# Side-chain replacements in a minibinder against a ubiquinone-binding protein

Target, a ubiquinone-binding protein from Gammaproteobacteria (possibly a single domain): MTTRIQRSALLPYPAQALYDLVNDVARYPEFLPWCSKAEVMEVSETHMRAALTVAKGGASQRFVTLNGLRGGERIEMQLQEGPFTQLHGIWDFKALNEKACKISLDLSFDYSGPLVKATLGPLFNQAANTLVDAFCQRAKELHG

Starting binder, 63 residues: EELIKYGGKFTEEVFEKFVKLFLSAESSEEKRKLVRETMRAFPEGMKNKPLKAFFDLLLIFLP

Predicted structure:
Amino acid sequence: MTTRIQRSALLPYPAQALYDLVNDVARYPEFLPWCSKAEVMEVSETHMRAALTVAKGGASQRFVTLNGLRGGERIEMQLQEGPFTQLHGIWDFKALNEKACKISLDLSFDYSGPLVKATLGPLFNQAANTLVDAFCQRAKELHG
Amino acid sequence: EELIKYGGKFTEEVFEKFVKLFLSAESSEEKRKLVRETMRAFPEGMKNKPLKAFFDLLLIFLP
């Protein structure tokens, strides 16, 4: 069972600035409402392994992703460790000009069955909307 | 309360009942209360890490 979420936004900031914002995983707890902890475990020019802890109201779960990096252009995320749901994500940063960018997110979630999808699916869809909104707000906060 | 009568064993039937109740609840607070009550009623089920993660994720991402 798969849910696919696609979101995009046009933002008046350079593509590199938005790429750096999204790739600065260690700062996610500062502005993502459900993210309580973030750790960059490994990083190179072409990949990053990161652990994120999501938490609310006494519940918490840890995810590990392996991210493929194309600096200033694209981040491809693959869930390596975490709960039973599989996740694959792609951020694209398309420069419209030197001062503007179209940022796009394409997320795919795999569920173990229809009852899991019926309960978690709508919540993940809403969480993805919240995520994109939070990045847009953070970009405005940082760049004006 | 309705789930308590299953004697603390988290079966497929219990899961189906939970999902029906979860989807019929009108507010996030009612859904959150249901999740917490279910987790308390099935402590042996919470030792199953995939099942515990399912309930944790419901609590985390409910608005």

The site on the target combines a largely nonpolar helical surface from Leu115 to Ala127, strand residues between Val54 and Phe63, and the loop residues Trp34, Gly57, Pro83 and Phe84. The binder meets it mainly through helix 5, with further contacts from helices 2 and 3. All structures and binding changes described here are computed, not measured in the laboratory. Each variant is made from, and compared with, the best design up to that point, called the baseline.

## F61D

Here F61D is examined. Binder Phe61, in helix 5, rests against target Trp34, Val54, Phe124 and Ala127. Predicted binding is greatly diminished, and the variant is set aside. No reliable complex emerges, probably because a small, charged carboxylate can neither fill this nonpolar pocket nor make up for the water it sheds on entering.

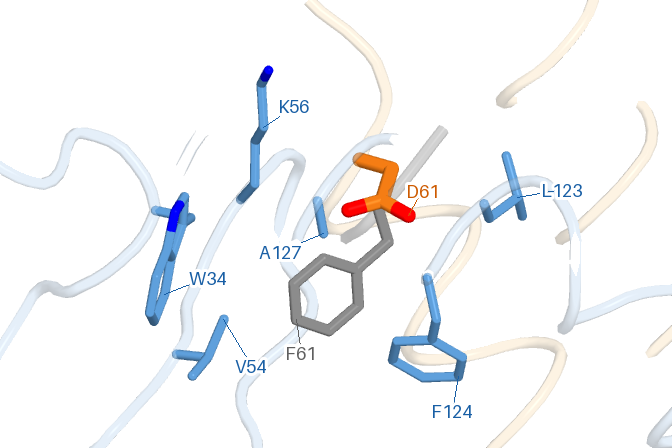
F61D near target Trp34, Val54, Phe124 and Ala127, with the old side chain in gray, the new one in orange and target residues in blue. Dashes in these pictures mark polar contacts in a single prediction; the discussion ignores those that don't recur across predictions.

## L57M

Binder Leu57, in helix 5, contacts target Gln61, Pro83 and Leu120. If L57M is applied, binding is expected to stay flat, so leucine remains. Methionine keeps target Gln61 and Leu120 and trades Pro83 for Phe63 and Phe124, apparently exchanging one set of nonpolar contacts for another of similar value.

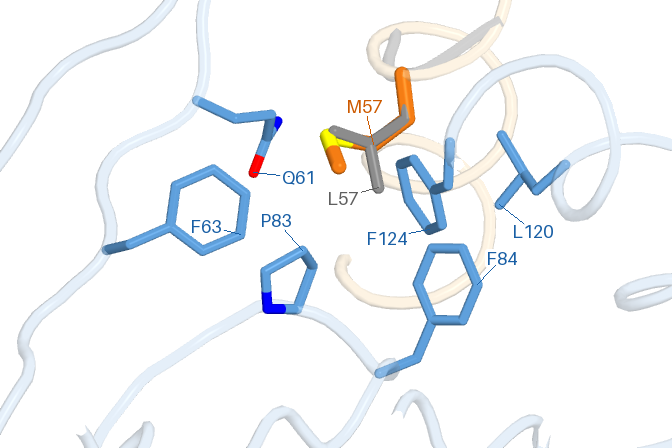
L57M with target Gln61, Phe63, Pro83, Leu120 and Phe124.

## E26K and T38V

Binder Glu26, in a loop, and Thr38, in helix 3, make no lasting contact with the target. When E26K and T38V are modeled, the complex is essentially unaffected, and neither is kept. Both new side chains also stay off the interface, which probably explains the tolerance, although target Phe84 switches its contact from binder Phe54 to Leu57.

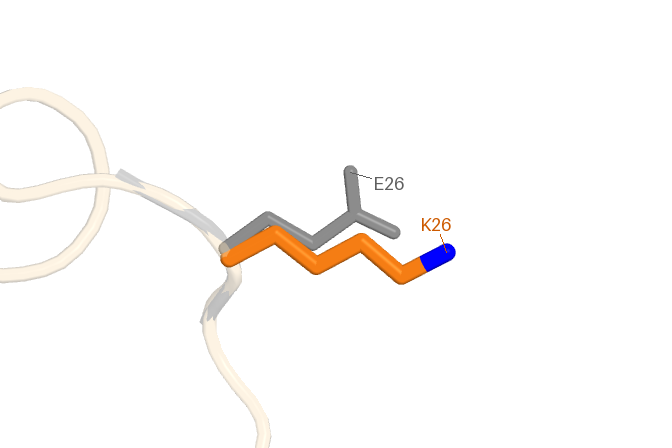
E26K, with no target residue close enough to be drawn.

## A53D

Here A53D is examined, replacing a helix 5 alanine that touches target Pro83. Predicted binding is about the same, and the baseline stands. Aspartate retains that contact and hydrogen-bonds to target Gln61, while binder Phe54 loses target Phe84. The lost packing, or the cost of desolvating the charge, may cancel the new bond.

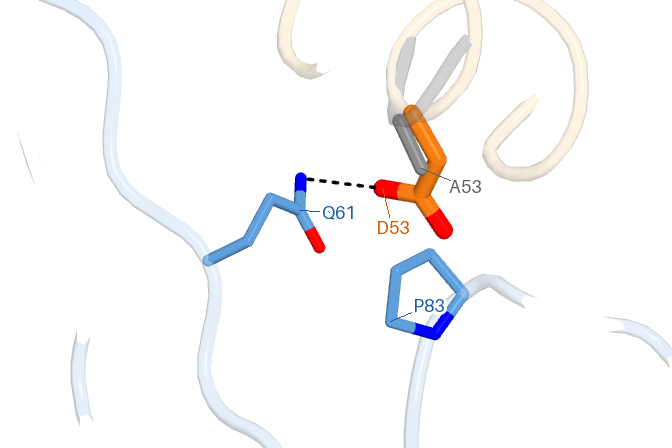
A53D beside target Gln61 and Pro83.

## D56L, I60W and F61I

In binder helix 5, Asp56 touches target Ala59 and hydrogen-bonds to Gln61. Binder Ile60 lies along target Val54 to Lys56 and Ala59 to Gln61, and binder Phe61 occupies the pocket by target Trp34 and Phe124. If D56L, I60W and F61I are applied, predicted binding falls steeply, and the set is dropped. No dependable pose is found. A lost hydrogen bond, crowding by tryptophan and an underfilled pocket are all plausible causes, but they cannot be separated.

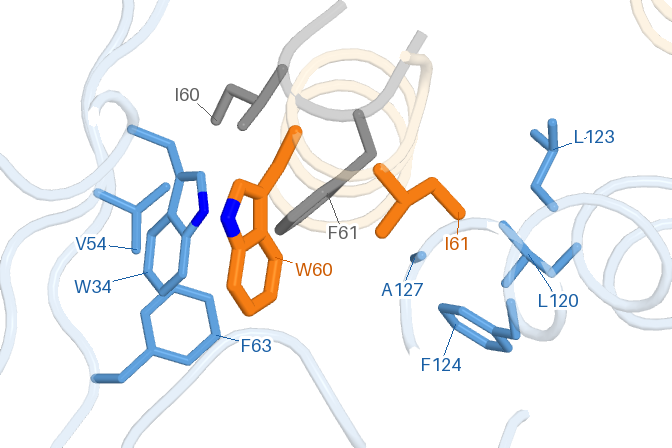
I60W and F61I among target Trp34, Val54, Phe63, Leu123 and Phe124.

## E1D, F54Y and L58I

Binder Glu1 lies off the interface. In helix 5, Phe54 contacts target Phe84, Val116, Thr119 and Leu120, and Leu58 contacts target Thr119 and Leu120. When E1D, F54Y and L58I are modeled, the complex is stabilized, and this variant becomes the baseline.

Binder Tyr54 keeps its contacts with the target helix and adds a hydrogen bond to Thr119. Binder Ile58 meets target Leu120 and Leu123, and Asp1 stays clear. Target Phe84 passes from binder position 54 to Leu57, which leaves target Leu120, and binder Leu23 loses target Ala118. Tyrosine plausibly suits a nonpolar patch containing a threonine hydroxyl, but no replacement is isolated, so the credit belongs to the set.

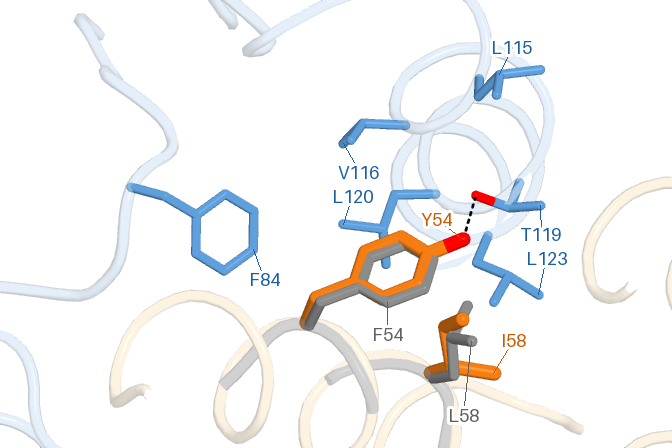
F54Y and L58I against target Phe84, Val116, Thr119, Leu120 and Leu123.

## N48Q and P50K

Here N48Q and P50K are examined. Binder Asn48, in a loop, and Pro50, in helix 5, have no persistent target contact in this baseline. Predicted binding is enhanced, and both replacements are carried forward. Neither new residue engages the target consistently, and binder Leu57 loses a contact with target Phe63. The contacts do not explain the gain, though a change in local backbone preference is possible.

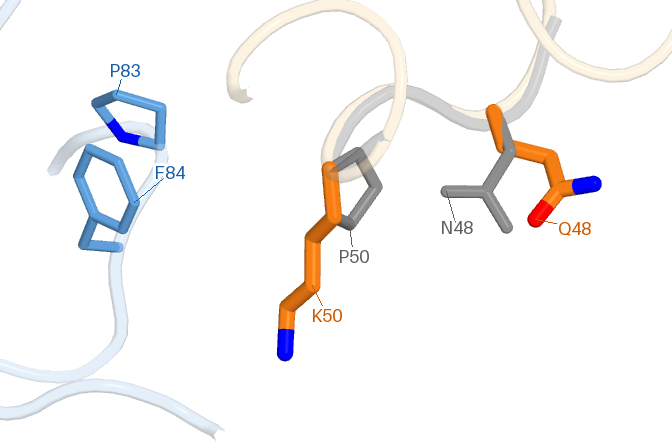
P50K and N48Q, with target Pro83 and Phe84.

## E16L

Binder Glu16, in helix 2, only grazes target Leu115. If E16L is applied, binding is expected to go down, so glutamate is retained. Leucine does settle against target Leu115, so an added nonpolar contact is not sufficient for a gain. This peripheral position may be better served by a water-friendly side chain.

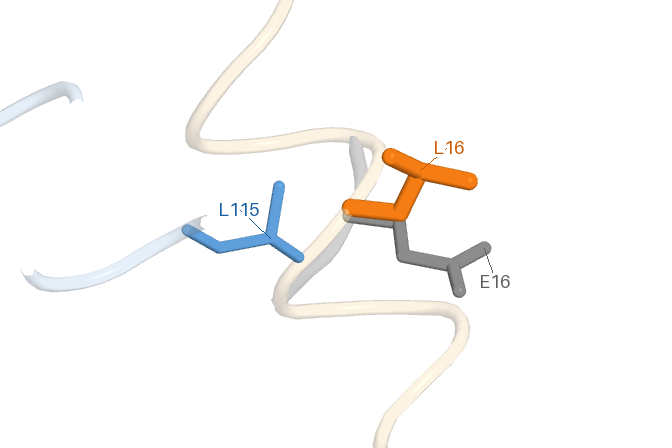
E16L next to target Leu115.

## E16L and I60A

Binder Glu16 sits at the margin by target Leu115, while binder Ile60 covers target Val54, Ala55, Lys56, Ala59 and Ser60. When E16L and I60A are modeled, the complex is strongly destabilized, and the pair is discarded.

Binder Leu16 again meets target Leu115, but Ala60 only brushes the strands and Trp34. Binder Leu59 loses target Ala59, binder Leu57 shifts from target Gln61 to Phe63, and binder Arg32 moves away from target Lys56. The loss exceeds that of E16L alone, suggesting that isoleucine's bulk is needed to seat the helix on the strands.

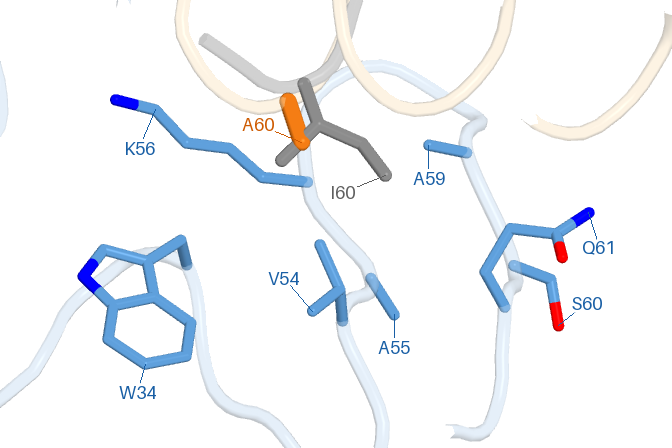
I60A opposite target Trp34, Val54, Lys56, Ala59 and Ser60.

## D56G

Here D56G is examined. Binder Asp56 lies against target Ala59 and Gln61, hydrogen-bonding to the latter. Predicted binding is sharply diminished, and aspartate stays. Glycine leaves only a faint contact with target Ala59. The missing hydrogen bond and packing probably both matter, and glycine's flexibility may also loosen the helix.

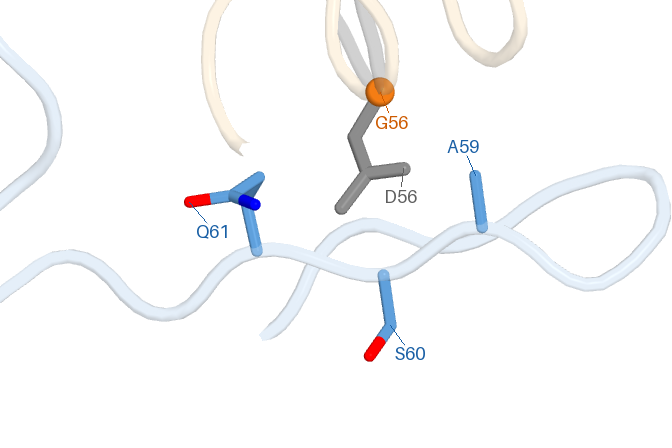
D56G facing target Ala59, Ser60 and Gln61.

## V19Y and D56F

Binder Val19, in helix 2, contacts target Leu115 and Thr119, and binder Asp56 bonds to target Gln61. If V19Y and D56F are applied, predicted binding drops markedly, and neither is adopted. Tyrosine meets target Leu115 and Ala118, while phenylalanine meets target Ala59 and Ser60 and lacks the bond to Gln61. As with D56G, this is consistent with a need for that polar contact, although V19Y may share responsibility.

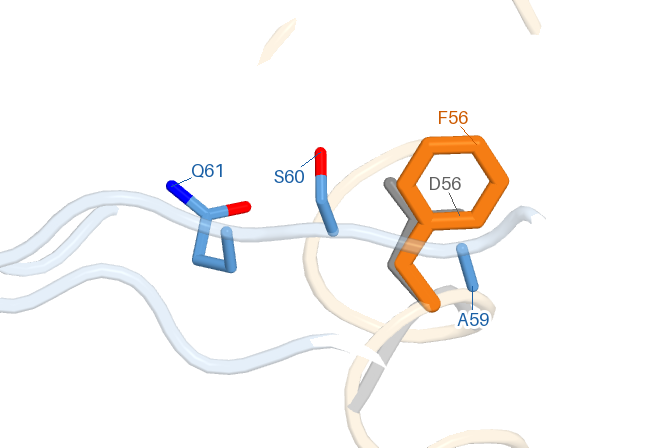
D56F near target Ala59, Ser60 and Gln61.

## E2D

Binder Glu2, in helix 1, has no regular contact with the target. When E2D is modeled, the complex is stabilized, and the variant becomes the baseline. Aspartate keeps the charge on a shorter side chain and also stays off the interface, so the contacts offer no explanation.

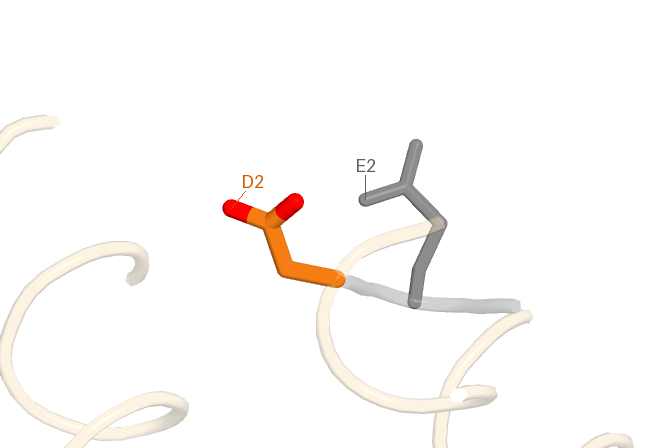
E2D, with the old binder laid onto the new pose and no target residue near enough to be drawn.

## S24A and L57M

Here S24A and L57M are examined. Binder Ser24, in helix 2, is off the interface, and binder Leu57 now touches target Gln61 and Pro83. Predicted binding is essentially unaffected, and the baseline holds. Alanine makes no lasting contact, while methionine adds target Phe84 and Phe124. Its longer reach again brings no evident benefit, perhaps because a flexible chain is costly to immobilize.

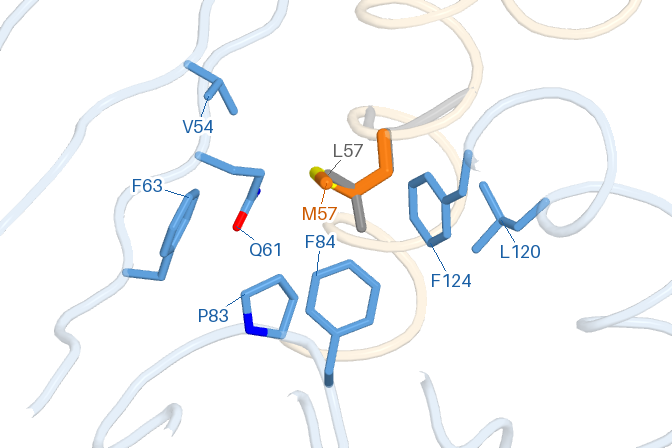
L57M among target Gln61, Pro83, Phe84 and Phe124.

## L3F

Binder Leu3, in helix 1, does not engage the target. If L3F is applied, binding is expected to stay level, and leucine is kept. Phenylalanine also finds no target partner, so its larger surface presumably adds nothing to the interface.

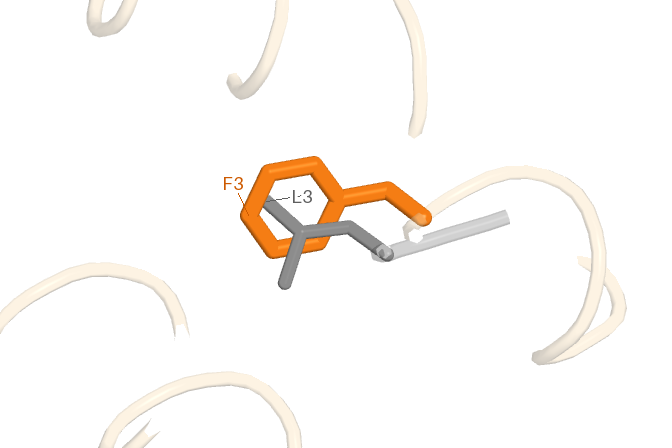
L3F, with no target residue within drawing range.

## Y6D, L51V and L57M

Binder Tyr6, in helix 1, and Leu51, in helix 5, have no stable target contacts, while binder Leu57 meets target Gln61 and Pro83. When Y6D, L51V and L57M are modeled, the complex is destabilized, and the set is not retained. Methionine contacts target Gln61, Phe84 and Phe124, and the other new residues stay clear. Because L57M is neutral in earlier variants, Y6D or L51V is the likelier cause, possibly through weaker packing within the binder.

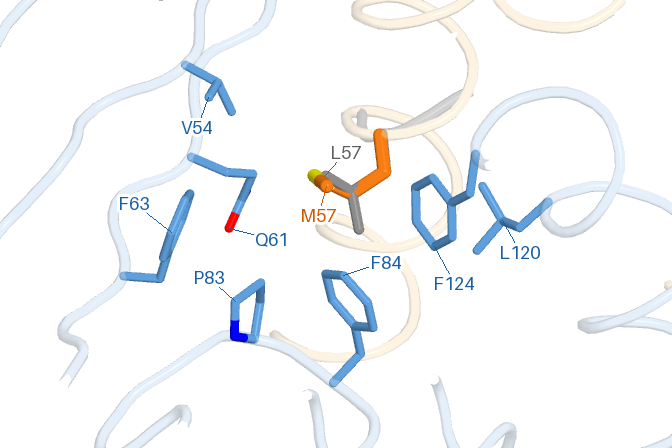
L57M with target Gln61, Phe63, Pro83, Phe84 and Phe124.

## L3F and L21R

Here L3F and L21R are examined. Neither binder Leu3 nor Leu21, in helix 2, holds a contact with the target. Predicted binding is about unchanged, and both leucines remain. The new side chains are likewise off the interface, which is probably why even an added charge is tolerated.

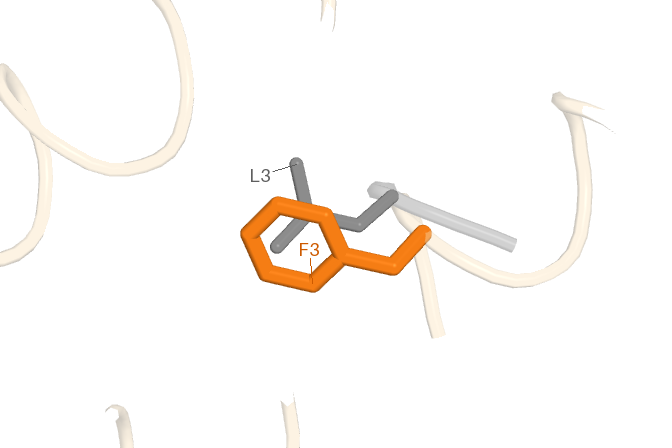
L3F, shown without target residues because none is close enough.

## S27T

Binder Ser27 lies in a loop, without a sustained target contact. If S27T is applied, predicted binding stays flat, and serine is retained. Threonine preserves the hydroxyl and gains no target partner, so the interface probably has little to respond to.

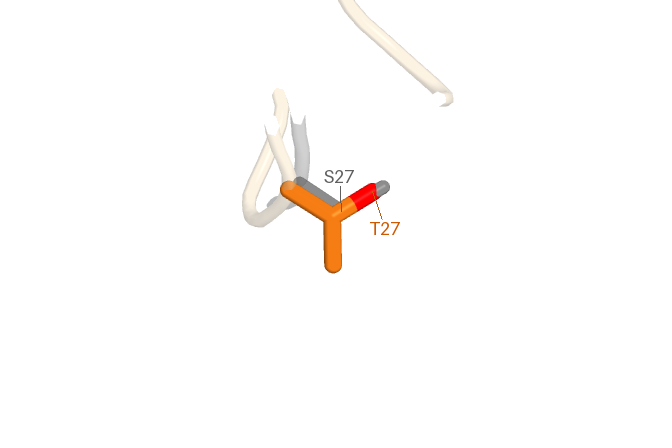
S27T, with no target residue near enough to appear.

## Y54I and I60Q

Binder Tyr54 contacts target Phe84, Val116, Thr119 and Leu120 in this baseline and hydrogen-bonds to Thr119. Binder Ile60 covers target Trp34 and the strands from Val54 to Ser60. When Y54I and I60Q are modeled, the complex is severely destabilized, and the pair is dropped. No trustworthy pose results. Removing the ring and hydroxyl, or placing a polar amide where a nonpolar side chain packed, could each be responsible.

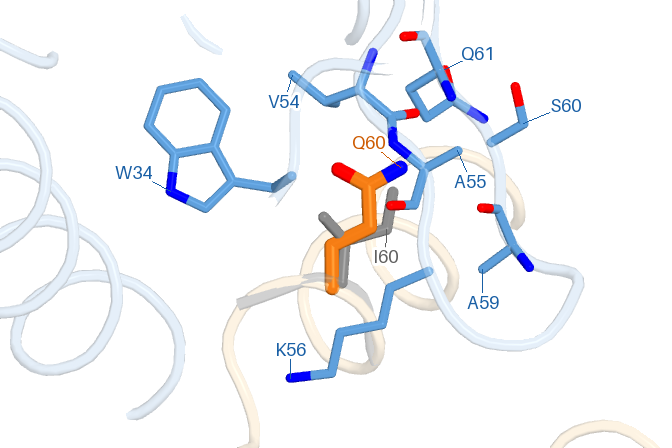
I60Q, with the variant laid onto the earlier design's pose, near target Trp34, Val54, Lys56 and Ala59.

## F15L, F22D and K50I

Here F15L, F22D and K50I are examined. In helix 2, binder Phe15 contacts target Leu115 and Val116, and binder Phe22 contacts target Thr119. Binder Lys50 rests on target Phe84 in this baseline. Predicted binding is greatly diminished, and the baseline is unchanged. The complex cannot be placed with confidence. Losing both helix 2 rings, one of them to a charge, may undermine the interface or the binder's fold, but the individual effects are unresolved.

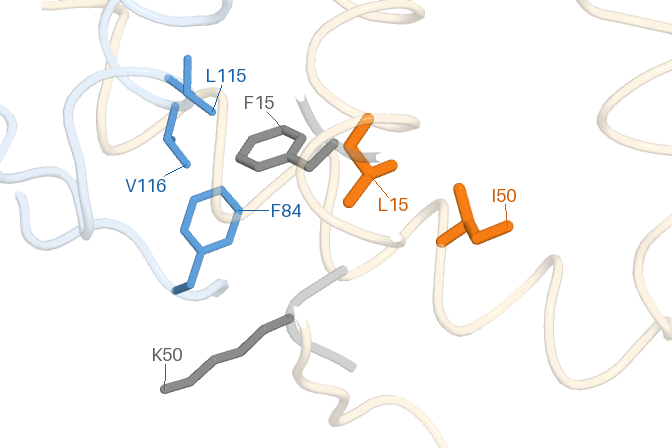
F15L and K50I, with the variant laid onto the earlier design's pose, near target Phe84, Leu115 and Val116.

## The resulting design

The best design overall carries E1D, E2D, N48Q, P50K, F54Y and L58I. It has a confidently modeled interface and is predicted to bind far better than the starting binder.

Final binder: DDLIKYGGKFTEEVFEKFVKLFLSAESSEEKRKLVRETMRAFPEGMKQKKLKAYFDLILIFLP

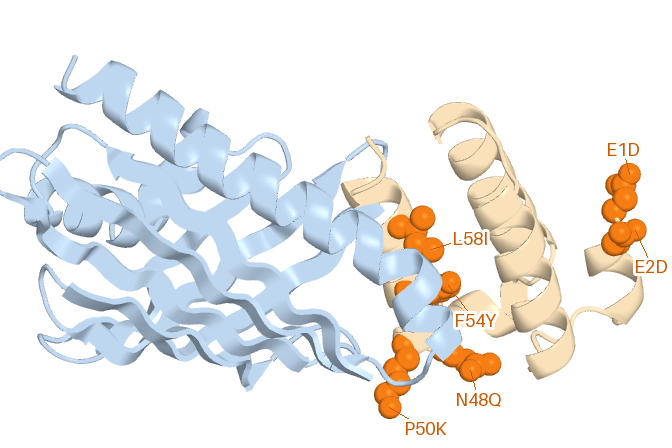
The whole final complex, with the target in pale blue, the binder in pale orange and the side chains that differ from the start as orange spheres.

## What the predictions favor at this site

Binder helix 5 carries the interface, with the clearest evidence at positions 56, 60 and 61. The predictions favor Phe61 in the nonpolar pocket of target Trp34, Val54, Phe124 and Ala127, a medium-sized nonpolar Ile60 across the target strands, and Asp56 hydrogen-bonded to target Gln61. Against the target helix they favor binder Tyr54, which combines ring packing with a bond to Thr119, and the aliphatic Ile58, although these are assessed only in combination. Position 57 accepts leucine or methionine, and position 53 alanine or aspartate.

Binder Phe15, Val19 and Phe22 provide supporting nonpolar cover over target Leu115, Val116 and Thr119. Binder Arg36 hydrogen-bonds to the backbone of target Gly57, and the binder backbone at Leu62 bonds to target Lys56. These last two contacts are not tested directly.

The predictions disfavor a negative charge at binder position 61, a small side chain at 60, loss of the aspartate at 56 and leucine at the peripheral position 16. Additional contacts alone do not ensure better predicted binding. Replacements away from the target are often neutral, but some shift the prediction in either direction, so they need to be evaluated as well.